# A nanobody against a Clostridium PQQ synthesis D family protein

A surface that mixes oily and charged groups poses two problems at once. A binder must fit closely enough to displace water from the nonpolar side chains, yet offer new partners to any polar groups it buries. The site considered here is such a mixture, spread over the helices, strands and loops of a coenzyme PQQ synthesis D family protein from Clostridium.

Target sequence, possibly one domain of the protein: MKKKECNKKDNINKKANYNFLLYVPEIKYNNWKVVDNKVVIYFEVKDPVKRFIGWLYKTSPSCDITFDELCTKAWLLIDGKRCVYDIAKIMAKECNESIDSSIHRVVPYIHHIAKKGWISFKEVKKVS

Starting nanobody (VHH): EVQLVESGGGLVQAGGSLRLSCVASGITSLSEALAWYRQPPGNERDWVATILNTLTLYADSVKGRFTVSRDNAKNTLYLQMNSLEPEDTATYYCWDIKKNIWGQGTLVTVSS

The predicted pose of the binder on its target:
Amino acid sequence: MKKKECNKKDNINKKANYNFLLYVPEIKYNNWKVVDNKVVIYFEVKDPVKRFIGWLYKTSPSCDITFDELCTKAWLLIDGKRCVYDIAKIMAKECNESIDSSIHRVVPYIHHIAKKGWISFKEVKKVS
Amino acid sequence: EVQLVESGGGLVQAGGSLRLSCVASGITSLSEALAWYRQPPGNERDWVATILNTLTLYADSVKGRFTVSRDNAKNTLYLQMNSLEPEDTATYYCWDIKKNIWGQGTLVTVSS
Repeated sequence: MKKKECNKKDNINKKANYNFLLYVPEIKYNNWKVVDNKVVIYFEVKDPVKRFIGWLYKTSPSCDITFDELCTKAWLLIDGKRCVYDIAKIMAKECNESIDSSIHRVVPYIHHIAKKGWISFKEVKKVS
Repeated sequence: EVQLVESGGGLVQAGGSLRLSCVASGITSLSEALAWYRQPPGNERDWVATILNTLTLYADSVKGRFTVSRDNAKNTLYLQMNSLEPEDTATYYCWDIKKNIWGQGTLVTVSS
């Protein structure tokens, strides 16, 4: 009987990617609005020097980021119940693309907004 | 206290139609980001549809049969359900995404 050898590094990377796809994101940041059917995130400049300069010259040190249509749709699918894979599946059908293509776009987006602190994750969805 | 109140549920024959409504009680209006969910008997709550102003998204199981809409003047979210099937039997909930407020639910039963 031929022994099946798995690349340990490839298996670790595959398992890590699979585990992230089972994460369930939840919106935590409340300062956002909808403008022209797109999500706009508002945040303040935290740099004390920039805030002081803004006070000195009577300018507001605030920023906003407008999500494009695809990022807007993905944001609205973050419900604290749907895992990242579920979001990617819905986005794949919305964009008429393969699930693999959707994962490659959705995963970096979720990572990015998590790093910004705009979302958190409830728990990893268990693998049966 | 703000809460969302769904209405319009009931018993309907397969192939029939129902229109669900969701309103906010109290002084707060519905936000621009709203959704419908449903919980079939003995199952978890599943996504049905989302509306952001005029942008709509639908679960595959309801696309083409259900239509989500809102009336800003009446501060009301609607779900028009056509061509109902027995598998559409569930308690339907509205959700204000931005405010993170859920309704109490309205039961829809579709008989074959």

All structures and effects on binding are computed predictions rather than measurements. Numbering is sequential along each chain and follows no antibody convention. Each variant is made from the running best and compared with it. Initially that is the starting design, which has no reliable placement on the target.

## The binding loops, CDR1 to CDR3

The N53S variant's predicted affinity sinks below that of the running best. The edit replaces an amide in CDR2 with a shorter, hydroxyl-bearing side chain. Neither design docks convincingly, so no particular contact accounts for the loss.

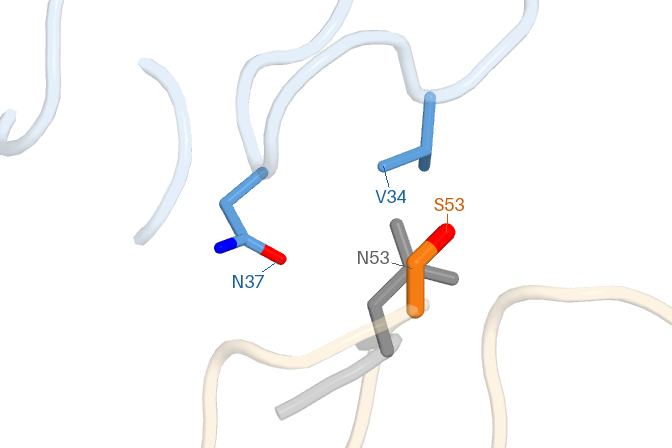
N53S near target V34 and N37, with the old side chain gray, the new one orange and target residues blue. The close-ups each come from a single predicted structure, whose polar contacts are dashed; the discussion ignores those that don't recur across predictions.

When I97W is applied in CDR3, binding is expected to weaken. Tryptophan offers a broad aromatic face in place of a compact, branched hydrocarbon. The binder's position remains uncertain, which leaves the cause open.

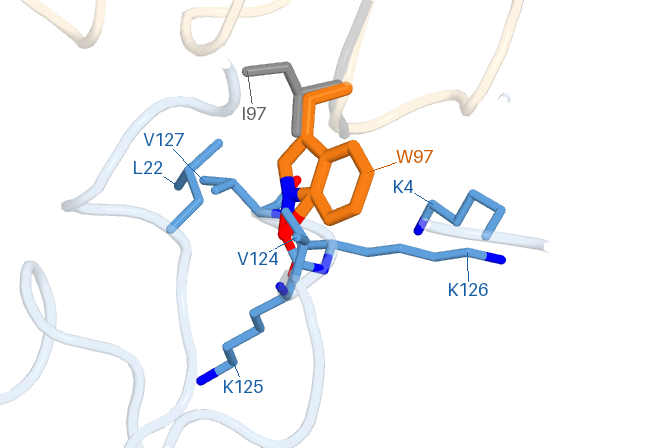
I97W with target K4, L22 and V124 to V127, the old binder laid onto the new pose.

The binder with N53D/L57K is predicted to underperform the running best. CDR2 acquires two charges, one at the expense of a hydrophobic leucine. With no dependable complex before or after, neither edit can be singled out.

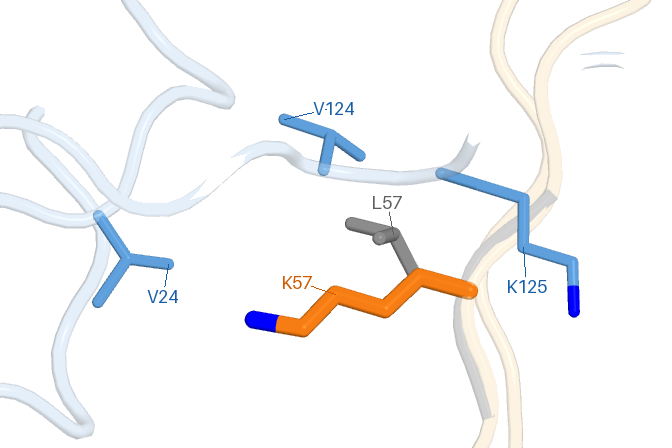
L57K with target V24, V124 and K125, the old binder laid onto the new pose.

Given S31N/I97K, in CDR1 and CDR3, predicted binding rises sharply, and a well-defined complex emerges. Binder K97 lies against target W32, W75 and L76 and hydrogen-bonds to the backbone of target W75, L76 and I78. Lysine seems suited to this spot because its hydrocarbon stem can cover nonpolar groups while its ammonium tip donates to carbonyl oxygens. Binder N31 makes no consistent contact, which points toward the lysine, although the edits are not tested apart. Both are carried forward.

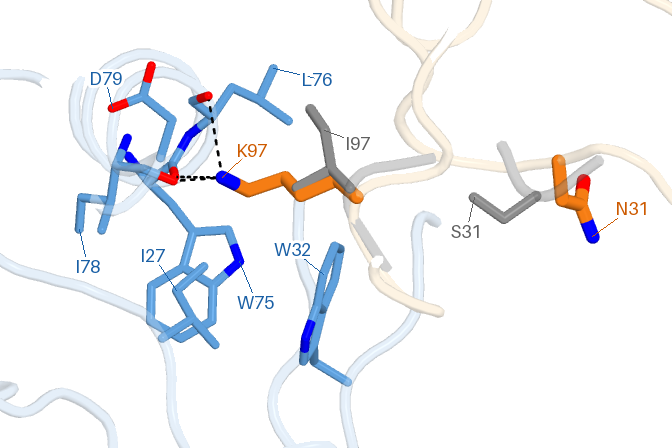
S31N/I97K with target I27, W32, W75, L76, I78 and D79.

## CDR2 and the target surface around N37 and K73

In the presence of L55Y, modelled binding appears greatly diminished. The original CDR2 leucine rests against target K73, presumably along its hydrocarbon stem. With tyrosine the complex is no longer well defined, suggesting that a long, rigid ring fits poorly here.

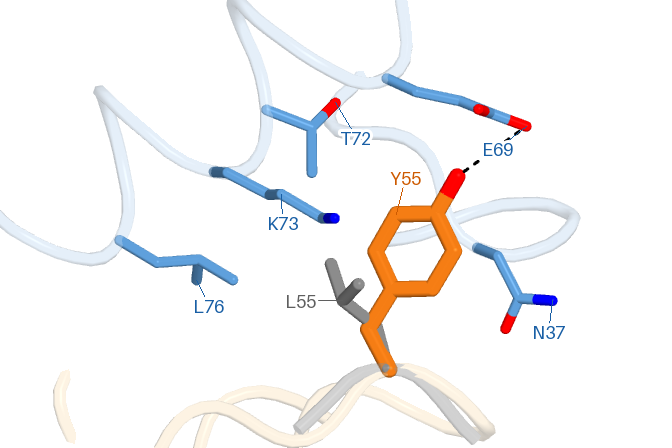
L55Y with target N37, E69, T72, K73 and L76.

The N53R/L57P variant's computed affinity falls far below that of the running best. Beforehand, binder N53 hydrogen-bonds to target N37, and binder L57 nestles among target K73, L76, L77 and E94. Afterward the docking is uncertain. Proline restricts the backbone and arginine adds length and charge, so either could disturb CDR2.

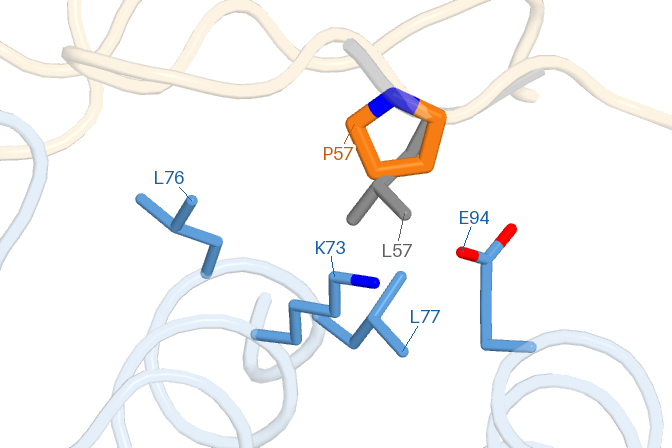
L57P with target K73, L76, L77 and E94, the variant laid onto the earlier pose.

When T54W is applied, the predicted hold on the target weakens severely. Binder T54 hydrogen-bonds to target N37 through both backbone and side chain. Tryptophan removes the hydroxyl and adds a large ring, either of which may explain why the variant finds no settled position.

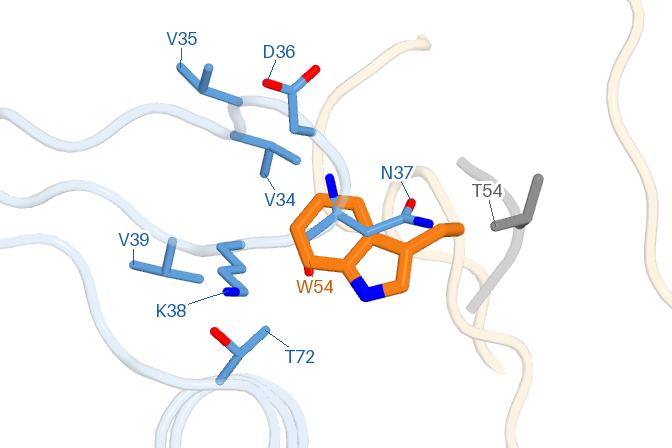
T54W with target V34 to V39 and T72, the variant laid onto the earlier pose.

The binder with L52N/L57W is expected to underperform the running best by a wide margin. Binder L52 contacts target V34, N37 and L76, sharing that last partner with binder L57. One leucine becomes polar and the other much bulkier, and the defined complex disappears. The two effects cannot be separated.

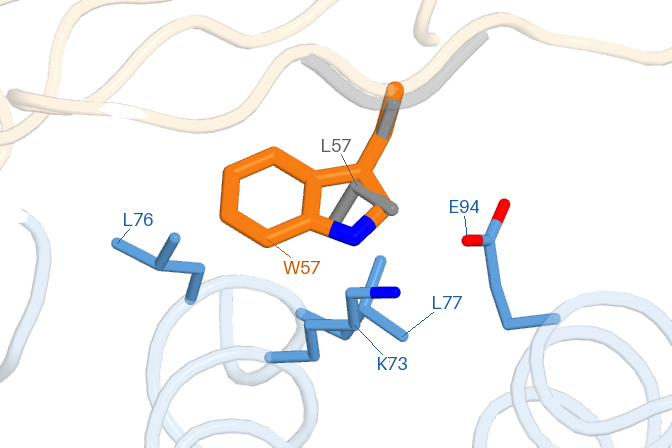
L57W with target K73, L76, L77 and E94, the variant laid onto the earlier pose.

Given L57Y alone, computed binding drops steeply, and the placement again becomes unreliable. This variant isolates position 57. Leucine's compact, branched shape probably fits beside target L76 and L77, among the stems of K73 and E94, in a way that a flat, hydroxyl-tipped ring cannot.

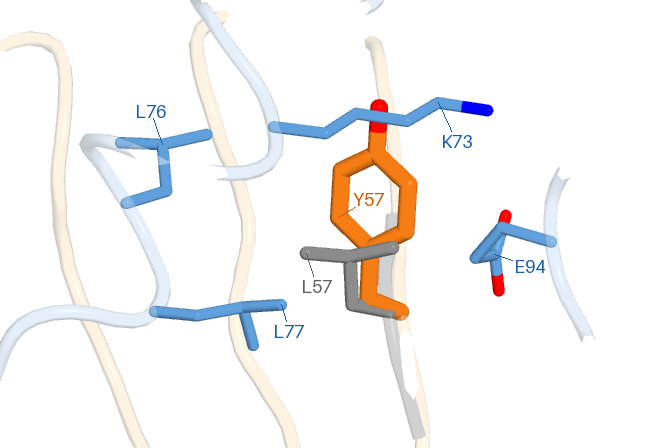
L57Y with target K73, L76, L77 and E94, the variant laid onto the earlier pose.

With L55R/L57Y present, predicted binding is much diminished. Both leucines that meet target K73 are gone, and no trustworthy arrangement replaces them. Arginine might be repelled by that lysine, but L57Y causes a large loss by itself, so the arginine's share is unknown.

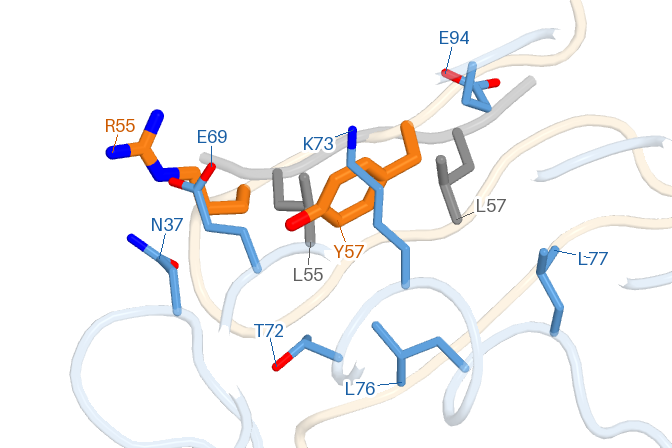
L55R/L57Y with target N37, E69, T72, K73, L76, L77 and E94.

## The CDR1 margin and the contacts around target W32 and L76

The L30I variant's predicted affinity rises above that of the running best. The edit moves a side-chain branch closer to the CDR1 backbone, and neither isomer touches the target consistently. Elsewhere, binder R45 gains a backbone hydrogen bond to target K81, while binder W102 loses its contact with that residue. An indirect adjustment is plausible, but the contacts do not explain the gain. L30I joins the running best.

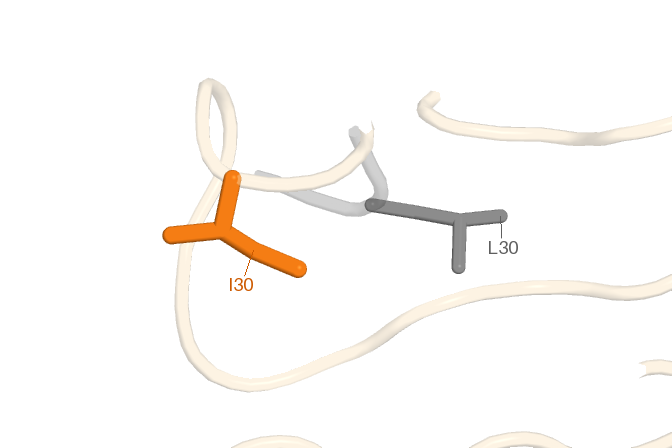
L30I, with the old binder laid onto the new pose and no target residue close enough to draw.

When L52F/L57M is applied, binding is expected to weaken greatly. The two CDR2 leucines cover a stretch running from target V34 across L76 to L77, whereas the variant cannot be placed with confidence. Both replacements are hydrophobic, so oiliness alone seems insufficient. Phenylalanine's bulk, methionine's flexibility or both may be responsible.

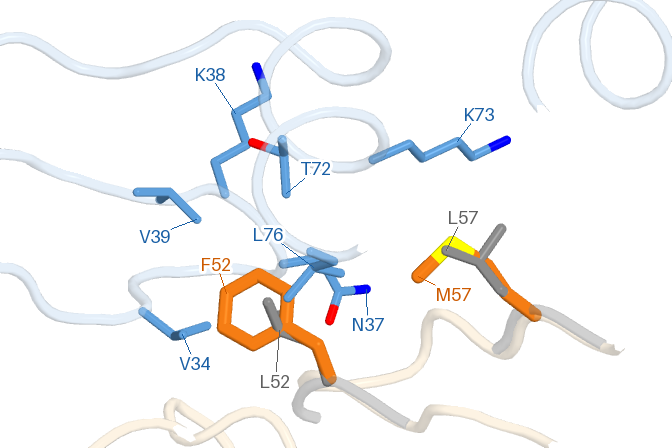
L52F/L57M with target residues including V34, N37, K73 and L76, the variant laid onto the earlier pose.

The binder with L52K/K97V is predicted to fall far short of the running best. Binder K97, by now also touching target I27, gives way to a side chain that cannot hydrogen-bond to the backbone of target W75, L76 and I78. Position 52 meanwhile takes on a charge where leucine meets nonpolar target V34 and L76. Either change could account for the loss of a defined complex.

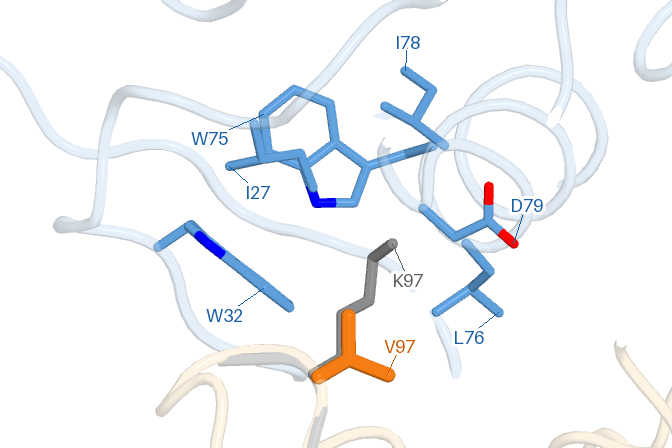
K97V with target I27, W32, W75, L76, I78 and D79, the variant laid onto the earlier pose.

Given K98N in CDR3, modelled binding stays about level. Like lysine, asparagine leans on target W32 and hydrogen-bonds to its backbone, so the charge appears dispensable. Binder N31 gains contacts with target K33 and V34, and binder A33 with target W32, while binder R45, N53 and K97 lose hydrogen bonds to target K81, N37 and W75, respectively. The edit is not kept.

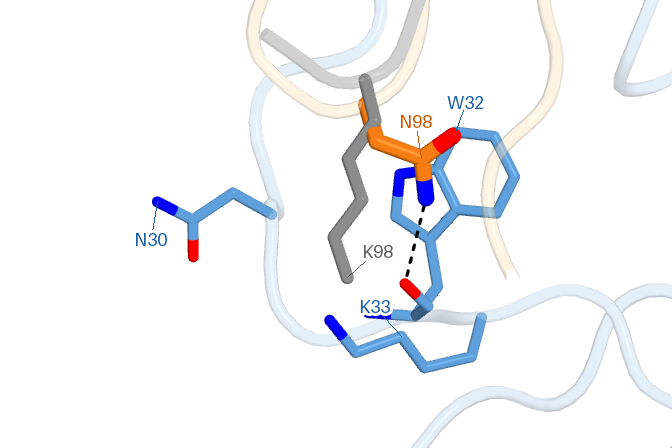
K98N with target N30, W32 and K33.

## The target strand around V34 and the neighboring helix

In the presence of L52G, predicted binding appears enhanced. The CDR2 leucine contacts target V34, N37 and L76, whereas glycine only grazes the first two. Binder N31 now settles against target K33 and V34, forming a backbone-to-backbone hydrogen bond with V34. Binder R45 and N53 lose their hydrogen bonds to target K81 and N37, and binder T50 eases away from target L76.

Removing the side chain may give the loops room or flexibility to fit the strand. The new N31 contacts are unlikely to be the whole explanation, since similar ones arise with K98N without a gain. L52G is carried forward.

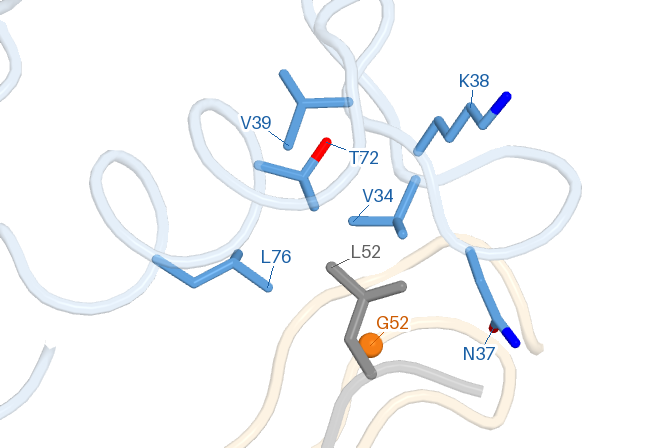
L52G with target V34, N37, K38, V39, T72 and L76.

The L55T variant's computed affinity sinks below that of the running best. Threonine keeps the contact with target K73 and the backbone hydrogen bond to target N37, but trades leucine's packing against N37 for a side-chain hydrogen bond. Binder N53 also loses touch with target V34, and binder K98 with target N30. The new bond, formed in competition with water, apparently does not repay the lost packing.

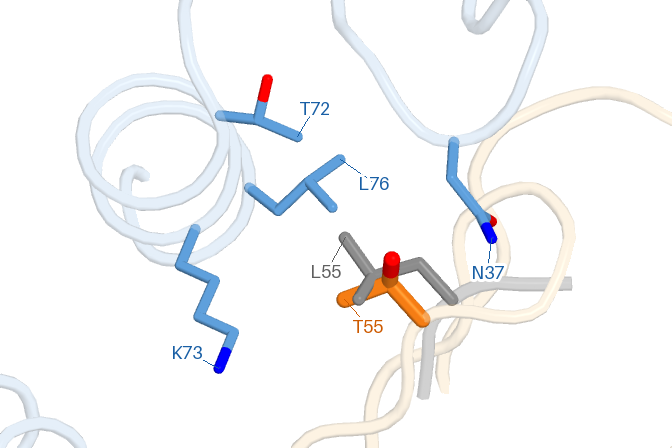
L55T with target N37, T72, K73 and L76.

When T50L is applied in CDR2, binding is predicted to weaken. Threonine only brushes target L76, while leucine presses against it. Pairing two leucines looks favorable, so the contacts do not explain this result.

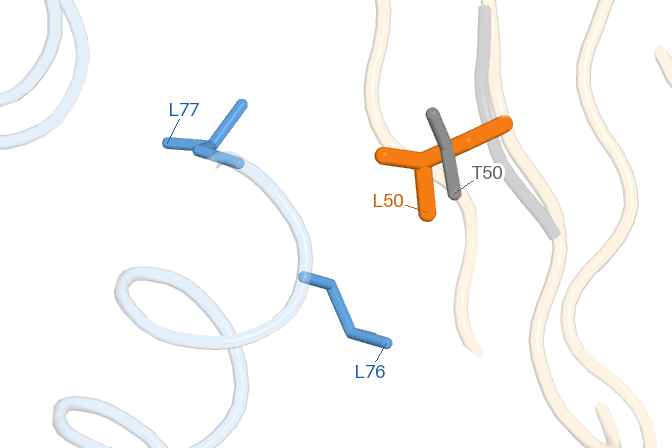
T50L with target L76 and L77.

The binder with K98L is expected to underperform the running best substantially. The CDR3 leucine still lies against target W32 and touches K33 instead of N30, but it cannot hydrogen-bond to the W32 backbone. Asparagine keeps that bond and fares about as well as lysine, so the missing donor is a likelier cause than the missing charge.

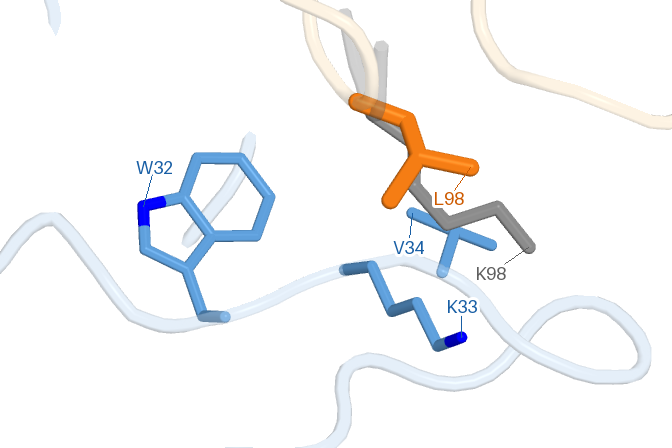
K98L with target W32, K33 and V34, the old binder laid onto the new pose.

Given N53G, predicted binding stays about level. The CDR2 asparagine rests on target V34 and N37, which glycine scarcely reaches. Binder E32 gains a contact with target V34, while binder N31 loses its contacts with target K33 and V34, including the backbone hydrogen bond. The strand seems to accept more than one arrangement, and the running best is unchanged.

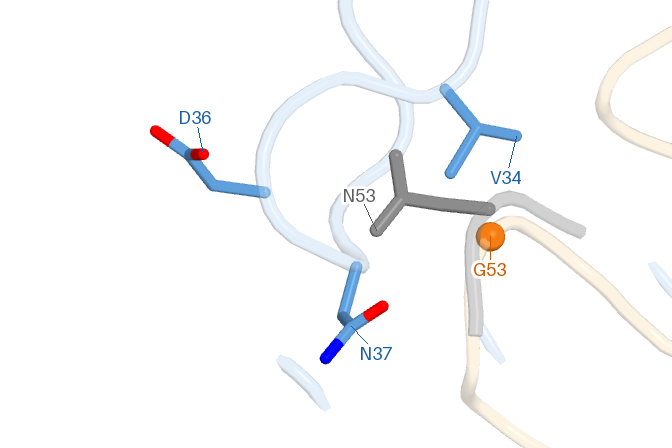
N53G with target V34, D36 and N37.

## The whole interface

The best design overall carries L30I/S31N/L52G/I97K. It forms a confidently modelled complex and is predicted to bind far better than the start.

Final sequence: EVQLVESGGGLVQAGGSLRLSCVASGITSINEALAWYRQPPGNERDWVATIGNTLTLYADSVKGRFTVSRDNAKNTLYLQMNSLEPEDTATYYCWDKKKNIWGQGTLVTVSS

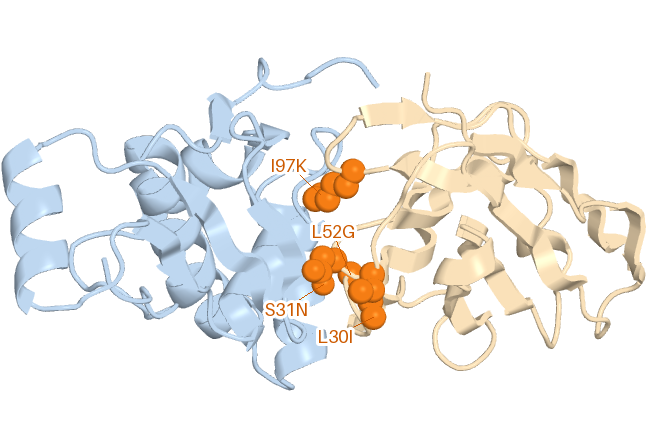
The final complex, with the target pale blue, the binder pale orange and side chains that differ from the start as orange spheres.

In CDR3, the predictions favor side chains that lie against target W32 while donating hydrogen bonds to the target's backbone. Lysine serves at position 97, reaching target L76 and I78, although its benefit is seen only together with S31N. Lysine or asparagine serves at 98. Purely hydrophobic side chains appear poorly suited to both positions.

In CDR2, they favor threonine at 54 to bond with target N37, leucine at 55 against target N37 and K73, and leucine at 57 against target K73, L77 and E94. Smaller residues are preferred to leucine at 50 (threonine) and 52 (glycine), while 53 accepts asparagine or glycine. In CDR1, isoleucine at 30 seems to help indirectly, and N31 meets the target strand.

Untested binder positions complete the modelled interface. Y37 and W95 meet target D79, W47 covers target L77, R82 and I90, and D60 and K63 form salt bridges with target K93 and E94, respectively.

The predictions argue most clearly against aromatic rings at binder positions 54, 55 and 57, and against giving up CDR3's hydrogen bonds to the target backbone for more nonpolar surface.